# Mutating a minibinder against a META domain protein

The starting design is a 63-residue minibinder that lays its first strand and first helix against a META domain-containing protein from Gilvimarinus.

Target sequence: MVDVKTWLGMAAAMVVTACTHQPASQADPELLGSLMQNSWRIESIAAGGVIDYSPAQLTFAADGTFSGNGTCNRIFGDYKLEGALLSIAQNIAATRMACPEALMNQEQKLLQVLPGTHKVVLDNAILTLTNSAGKEVIKAAATAP

Starting design: QNFIVIMEEKGGPDDPEVEAIYQEFMAEYKKVRHDAAAAEALVRKYNEKYPDSGFRPEIKYLN

The predicted pose of the binder on its target:
Amino acid sequence: MVDVKTWLGMAAAMVVTACTHQPASQADPELLGSLMQNSWRIESIAAGGVIDYSPAQLTFAADGTFSGNGTCNRIFGDYKLEGALLSIAQNIAATRMACPEALMNQEQKLLQVLPGTHKVVLDNAILTLTNSAGKEVIKAAATAP
Amino acid sequence: QNFIVIMEEKGGPDDPEVEAIYQEFMAEYKKVRHDAAAAEALVRKYNEKYPDSGFRPEIKYLN
């Protein structure tokens, strides 16, 4: 008698993404996923408009880094998401290219408001960052789902 | 640590050689970005490795 067929059931080796039951200091996984899934075109800085055809944008990577266009120069730095609090480290690396004054002024304003801890609100593909004083400092739209 | 890295780029991202060196530098910088001595060494390495390129990183300390 030959019992020929044992399918050892499907390997239960589903990739278990380690769902963290971590304290409130950990990133909101849904929010973090949305941050990383998109490029974010900046539409408002310090509750003021941006220049026409503004190239300012940010992307957030899984390794805790962000990169983007500061309007003129490329920028790169560190972020951390704890719940819905986005912290951007002060030491932002940048290229050094000269652009027209309007572009340089906008870039300077962006780099002045980016560092620090921000409350993140994501609604209808719009990202809003509010500083610890309760002021909106960045509004950005998702651009490449 | 209280420093920034600034990168001079002649031709910027439109120059494929500058872009390639930029990407190579940034991949290494990610690993050392929290260590001022290592970041200094990396900046020095790239200025020696690519002395005539359009890519010139430098480190600045914020007082």

The binder's first strand pairs with the target backbone, Val5 with target Ala94 and Met7 with target Ala94 and Arg96. Binder Glu9 and Glu19 form salt bridges with target Arg74. From the helix, Met26, Tyr29 and Lys30 gather around target Phe76, and in the following loop Arg33 and His34 meet target Asp78.

All structures and binding effects described here are computed predictions, and none has been measured. Each mutant is made from the best design so far, the incumbent, and compared with it.

## 1. Lys30 to Met

Problem: What happens when Lys30, on the binder's first helix, becomes Met?

Solution: The mutant is far less likely to bind, by the model. Lys30 forms a salt bridge with target Asp63 and rests against target Phe76, whereas Met touches only target Thr65. Binder Tyr29 also loses Phe76. The positive charge probably helps seat this helix.

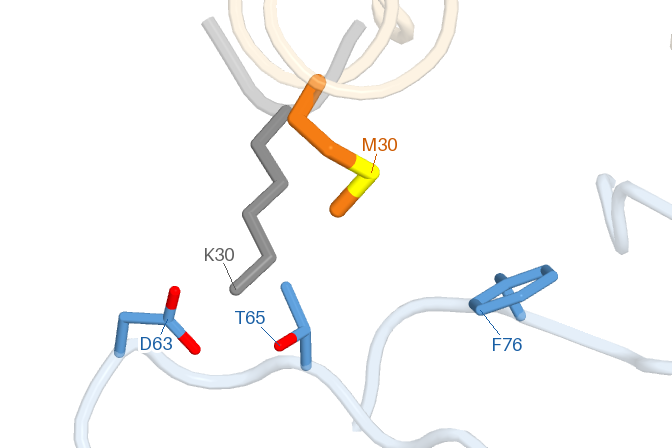
Lys30 to Met, with the old side chain in gray, the new one in orange, and target Asp63, Thr65 and Phe76 in blue. Only one of the repeated predictions is pictured each time, with dashes for its possible hydrogen bonds; some don't hold up in repeat predictions, and the text doesn't count them.

## 2. Met7 to Asn

Problem: Met7 lies in the binder's first strand. What does changing it to Asn do?

Solution: It is expected to hurt badly. Besides pairing backbones, Met7 lays its side chain over target Ala93, Ala94 and Thr95. The mutant cannot be placed reliably, so we can only infer that a short, polar side chain covers this patch poorly.

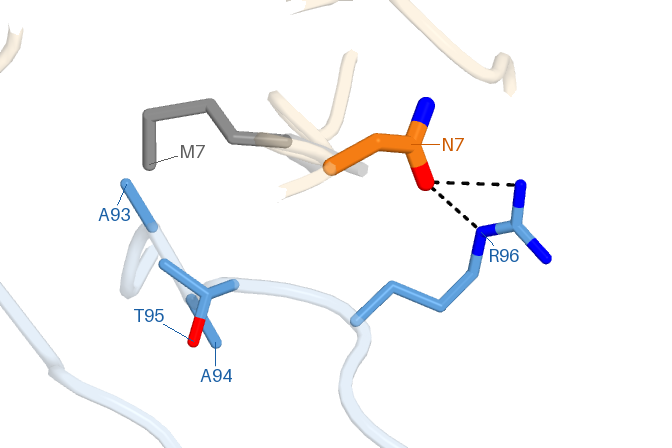
Met7 to Asn, beside target Ala93, Ala94, Thr95 and Arg96.

## 3. Met7 to Glu

Problem: Glu is closer to Met in length. How does Met7 to Glu fare?

Solution: Binding again becomes much less likely in the model, and no dependable pose emerges. Length alone seems insufficient: the target's Ala93 to Thr95 stretch probably prefers a nonpolar partner, since burying a charge is costly. Met7 stays.

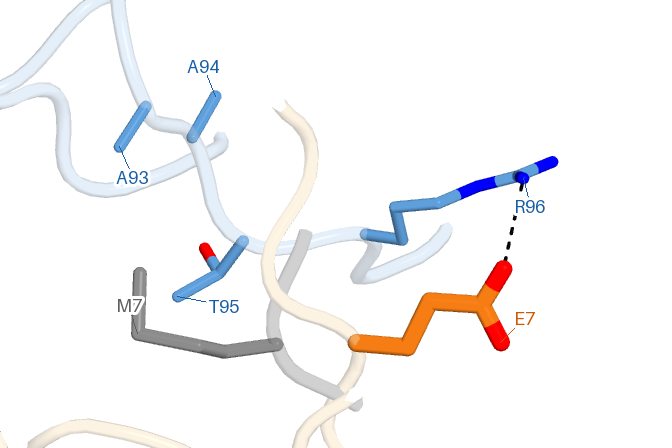
Met7 to Glu, beside target Ala93, Ala94, Thr95 and Arg96.

## 4. Arg33 to Ala

Problem: Suppose Arg33, in the loop after the binder's first helix, becomes Ala. What follows?

Solution: The mutation is expected to hurt greatly. Arg33 lies against target Phe76 and Asp78 and forms a salt bridge with the latter. Ala offers only a backbone hydrogen bond to target Asn91, and binder Tyr22 loses target Thr95. The new bond apparently cannot replace the long, charged side chain.

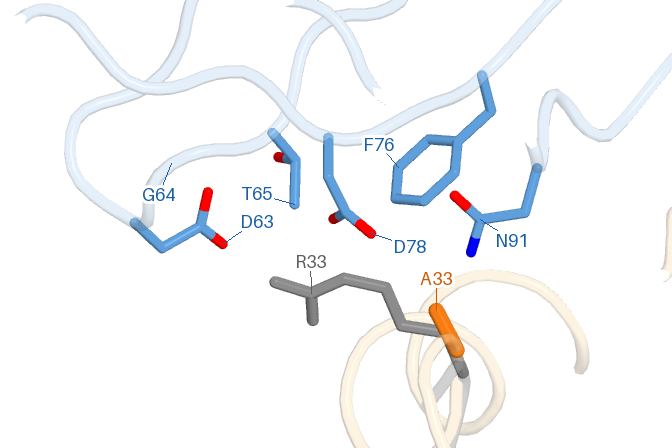
Arg33 to Ala, with target Asp63, Phe76, Asp78 and Asn91.

## 5. Lys30 to Arg

Problem: Back on the helix, what should we expect from Lys30 to Arg?

Solution: This mutant is more likely to bind, by the model, and becomes the incumbent. Arg keeps the salt bridge to target Asp63 and the contact with Phe76, and adds a hydrogen bond to target Thr65. Binder Arg33 now also touches Thr65 and bonds to the backbone of Asp63. Arginine's broad guanidinium group can serve several partners at once, which plausibly explains the gain.

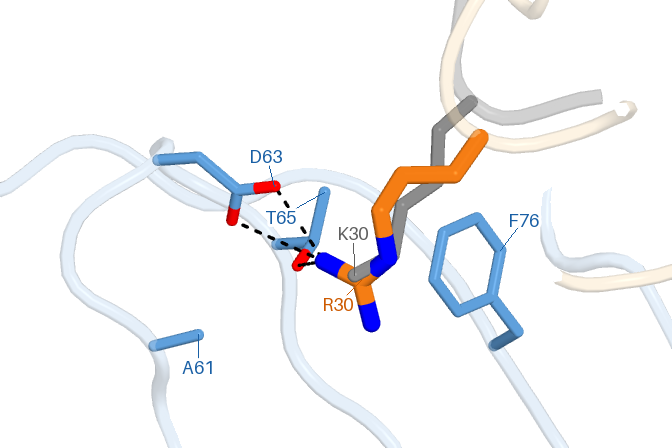
Lys30 to Arg, with target Ala61, Asp63, Thr65 and Phe76.

## 6. Glu9 to Val

Problem: What is the effect of Glu9 to Val, further along the binder's first strand?

Solution: Predicted binding is essentially unchanged, and the incumbent stays. Val gives up the salt bridge with target Arg74, still touches target Thr95, and gains a backbone hydrogen bond with target Arg96. Val suits strands, so better pairing may offset the lost attraction.

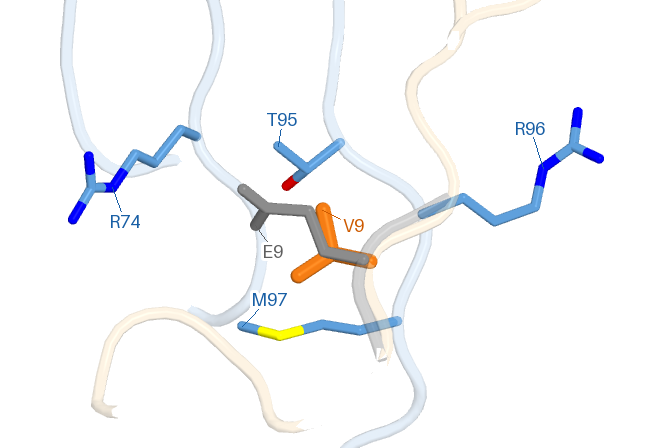
Glu9 to Val, near target Arg74, Thr95, Arg96 and Met97.

## 7. Ala39 to Val

Problem: Ala39 sits in the binder's second helix. What if it becomes Val?

Solution: The mutation is expected to help, and Val39 joins Arg30 in the incumbent. Neither Ala nor Val has a lasting contact with the target. Elsewhere, binder Tyr29 picks up target Ala93, a contact also seen in the starting design. Val might steady the binder's own fold, but the contacts do not establish a cause.

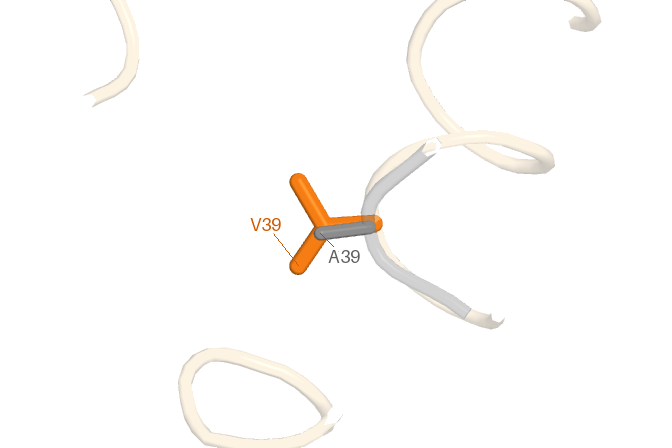
Ala39 to Val, with no target residue near enough to draw.

## 8. Arg33 to Lys

Problem: How does the binder respond when Arg33 becomes Lys?

Solution: It is much less likely to bind, by the model. Lys retains target Phe76 and the salt bridge with Asp78, but misses target Thr65 and the Asp63 backbone. Binder Arg30 also loses its bond to Thr65, and contacts shift along the first strand. Positive charge seems to be only part of what Arg supplies.

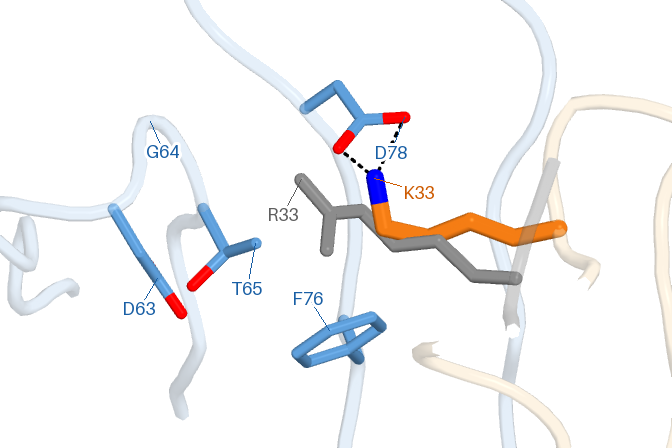
Arg33 to Lys, with target Asp63, Thr65, Phe76 and Asp78.

## 9. Arg33 to Phe

Problem: What about an aromatic ring in that loop, with Arg33 to Phe?

Solution: This is expected to hurt severely. Phe lies against target Thr65, Phe76 and Asp78, and its backbone bonds to target Asn91. But the Asp78 salt bridge and the bond to target Asp63 disappear, as does binder His34's hydrogen bond to Asp78. Packing alone appears inadequate beside this acidic patch.

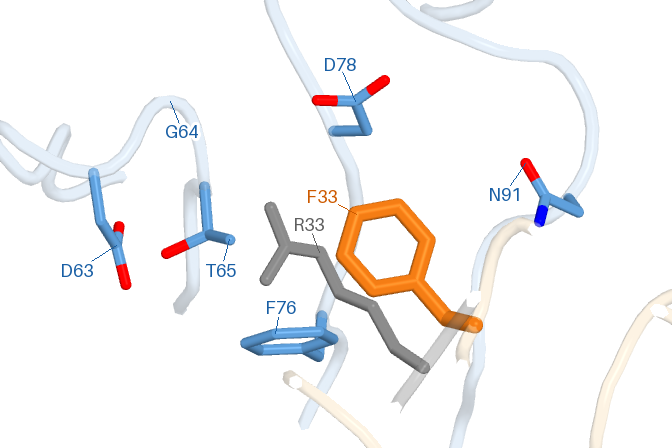
Arg33 to Phe, with target Asp63, Thr65, Phe76, Asp78 and Asn91.

## 10. Arg33 to Tyr

Problem: Tyr carries a hydroxyl on its ring. Where does Arg33 to Tyr leave the design?

Solution: The model makes it far less likely to bind. Tyr touches target Thr65 and hydrogen bonds to Asp78, but lacks arginine's salt bridge and its contacts with target Asp63 and Phe76. Binder His34 also leaves Asp78. A neutral donor seems a poor substitute, and Arg33 stays.

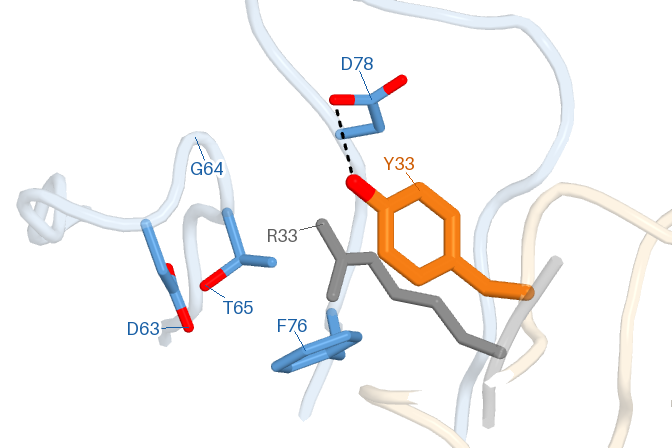
Arg33 to Tyr, with target Asp63, Thr65, Phe76 and Asp78.

## 11. Glu9 to Lys

Problem: What comes of reversing a charge on the binder's first strand, Glu9 to Lys?

Solution: The reversal is expected to hurt a great deal. Where Glu pairs with target Arg74, Lys sets one positive charge beside another and no longer touches target Thr95. Binder Pro13 loses Arg74 as well. Repulsion, together with lost packing, is the likely cause.

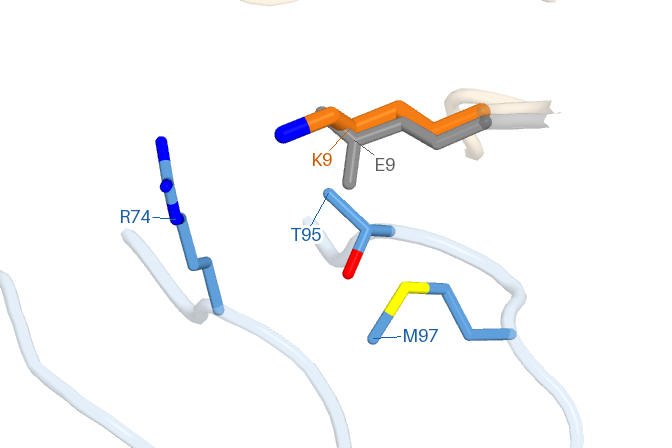
Glu9 to Lys, near target Arg74, Thr95 and Met97.

## 12. Glu9 to Phe

Problem: At the same position, what comes of Glu9 to Phe?

Solution: Binding becomes more likely, by the model, and Phe9 enters the incumbent alongside Arg30 and Val39. The salt bridge goes, as does binder Pro13's contact with target Arg74, but the ring spreads across target Arg74, Thr95 and Met97. An aromatic face suits both arginine and methionine, and this wider packing probably outweighs the lost charge pair.

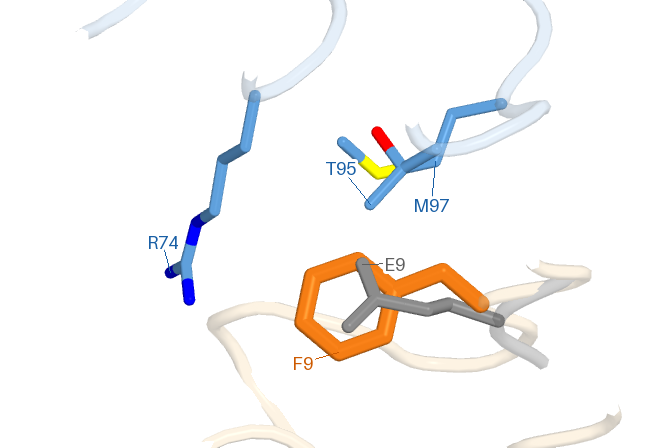
Glu9 to Phe, near target Arg74, Thr95 and Met97.

## 13. Arg33 to Lys

Problem: With Phe9 now in the binder, how does Arg33 to Lys turn out?

Solution: Once more it is expected to hurt badly. This time the mutant has no trustworthy placement, so its contacts cannot be read. Phe9 apparently does not relieve the need for arginine's hold on target Asp63, Thr65, Phe76 and Asp78.

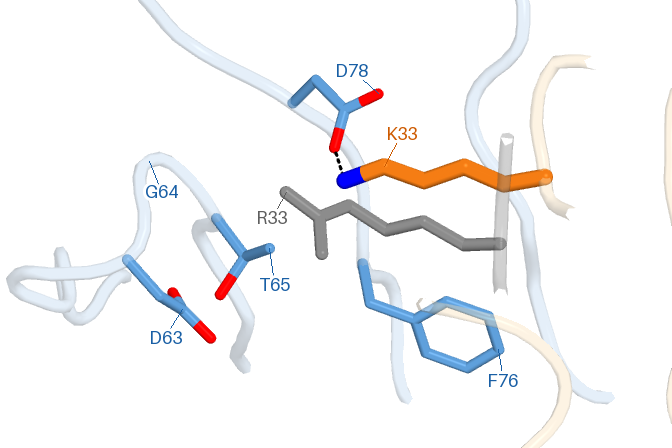
Arg33 to Lys, shown with target Asp63, Gly64, Thr65, Phe76 and Asp78.

## 14. Met26 to Glu

Problem: Met26 belongs to the binder's first helix. What happens if it becomes Glu?

Solution: By the model, the mutant is far less likely to bind. Met26 rests on target Phe76, and with Glu the binder's position becomes uncertain. A reasonable inference is that a carboxylate, which prefers water, is a poor neighbor for that nonpolar ring.

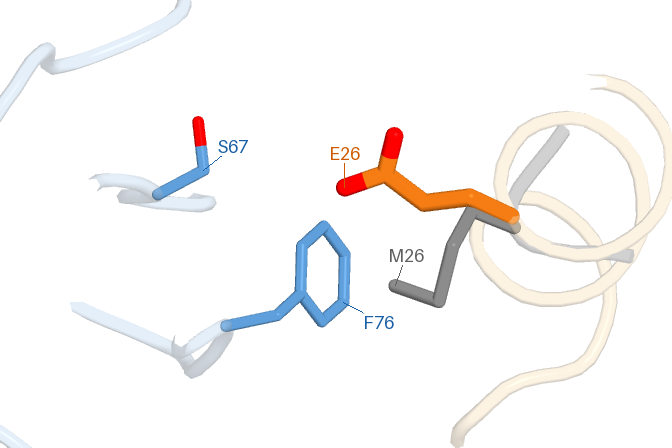
Met26 to Glu, beside target Ser67 and Phe76.

## 15. Phe9 to Tyr

Problem: What does adding a hydroxyl do, in Phe9 to Tyr?

Solution: The mutant is about as likely to bind as the incumbent, by the model, so Phe9 stays. Tyr covers the same target residues, Arg74, Thr95 and Met97, and adds a hydrogen bond to Arg74. That bond may merely replace one with water, leaving the ring to do the work.

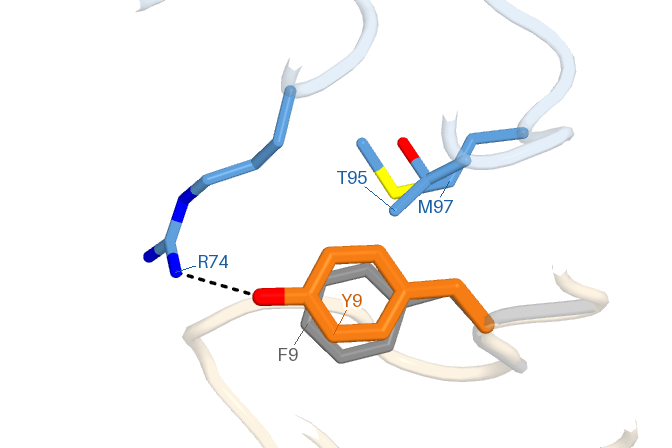
Phe9 to Tyr, near target Arg74, Thr95 and Met97.

## 16. Val5 to Asp

Problem: Earlier in the binder's first strand, what is the effect of Val5 to Asp?

Solution: It is expected to hurt sharply. Valine's backbone hydrogen bond with target Ala94 gives way to a glancing contact. Binder Ile4 loses target Asn91, and binder Met7 no longer nestles against Ala94. Asp is a poor strand former, so it may unsettle the pairing on either side.

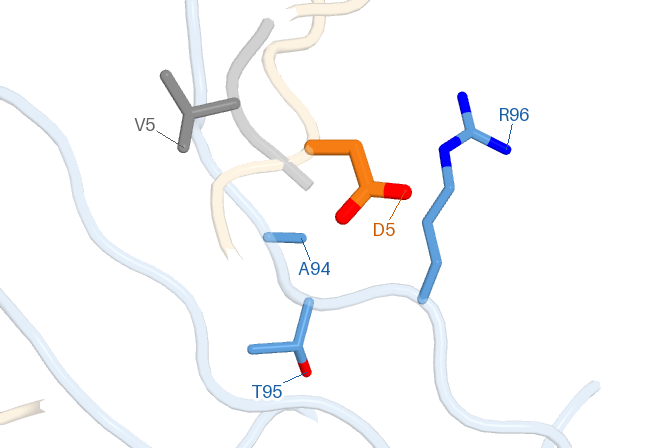
Val5 to Asp, with the old binder laid onto the new pose beside target Ala94, Thr95 and Arg96.

## 17. Gln23 to Lys

Problem: How does Gln23 to Lys, on the binder's first helix, compare with the incumbent?

Solution: The model finds it much less likely to bind. Gln only grazes target Arg74, and Lys has no persistent partner. Elsewhere, binder Pro13 gains target Met97, but binder Phe9 loses Arg74, and binder Arg30 loses its bonds to target Asp63 and Thr65. Added positive charge near Arg74 may shift the binder, though the local contacts explain little.

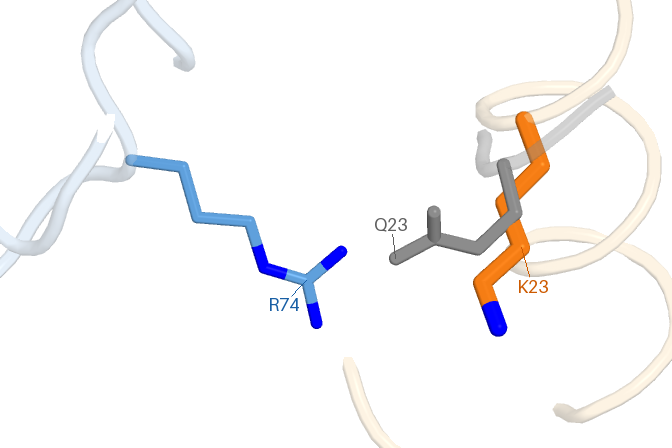
Gln23 to Lys, near target Arg74.

## 18. Phe9 to Ile

Problem: What if the binder takes a branched side chain here, Phe9 to Ile?

Solution: The mutation is expected to hurt, and the incumbent stays. Ile keeps target Thr95 and Met97 and adds a backbone hydrogen bond with target Arg96, while binder Pro13 gains Met97. Yet Ile does not cover target Arg74, which suggests that the ring contributes more than nonpolar bulk.

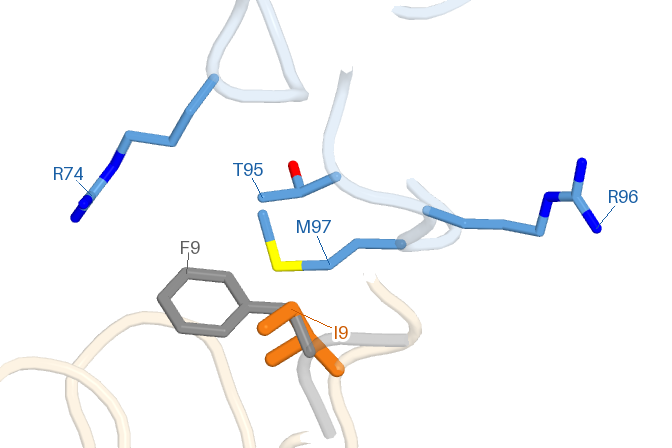
Phe9 to Ile, near target Arg74, Thr95, Arg96 and Met97.

## What this target wants from a binder

The best design carries Glu9 to Phe, Lys30 to Arg and Ala39 to Val. By the model, it is far more likely to bind than the starting design.

Final design: QNFIVIMEFKGGPDDPEVEAIYQEFMAEYRKVRHDAAAVEALVRKYNEKYPDSGFRPEIKYLN

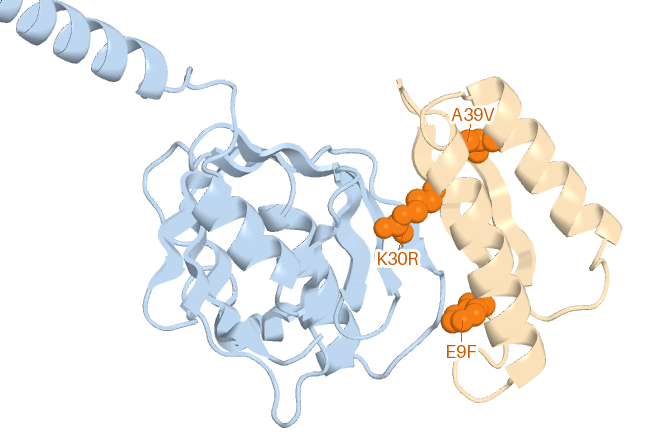
The whole final complex, with the target in pale blue, the binder in pale orange, and the side chains that differ from the start as orange spheres.

The predictions favor a binder strand paired with target Ala94 and Arg96, with a strand-forming residue such as Val at position 5 and nonpolar Met at 7. At position 9 they favor an aromatic ring, Phe or Tyr, across target Arg74, Thr95 and Met97.

On the helix and loop, they favor Met26 against target Phe76, and Arg at both 30 and 33. These arginines combine packing, hydrogen bonds and salt bridges around target Asp63, Thr65, Phe76 and Asp78, and Lys matches Arg at neither position. Away from the interface, Val is preferred to Ala at binder position 39, for reasons that remain uncertain.

The predictions argue against acidic residues at binder positions 5, 7 and 26, Asn at 7, and Lys at 9 or 23, near target Arg74. They also argue against trading the charge at 30 for Met, or replacing Arg33, where every substitute tried is expected to hurt greatly.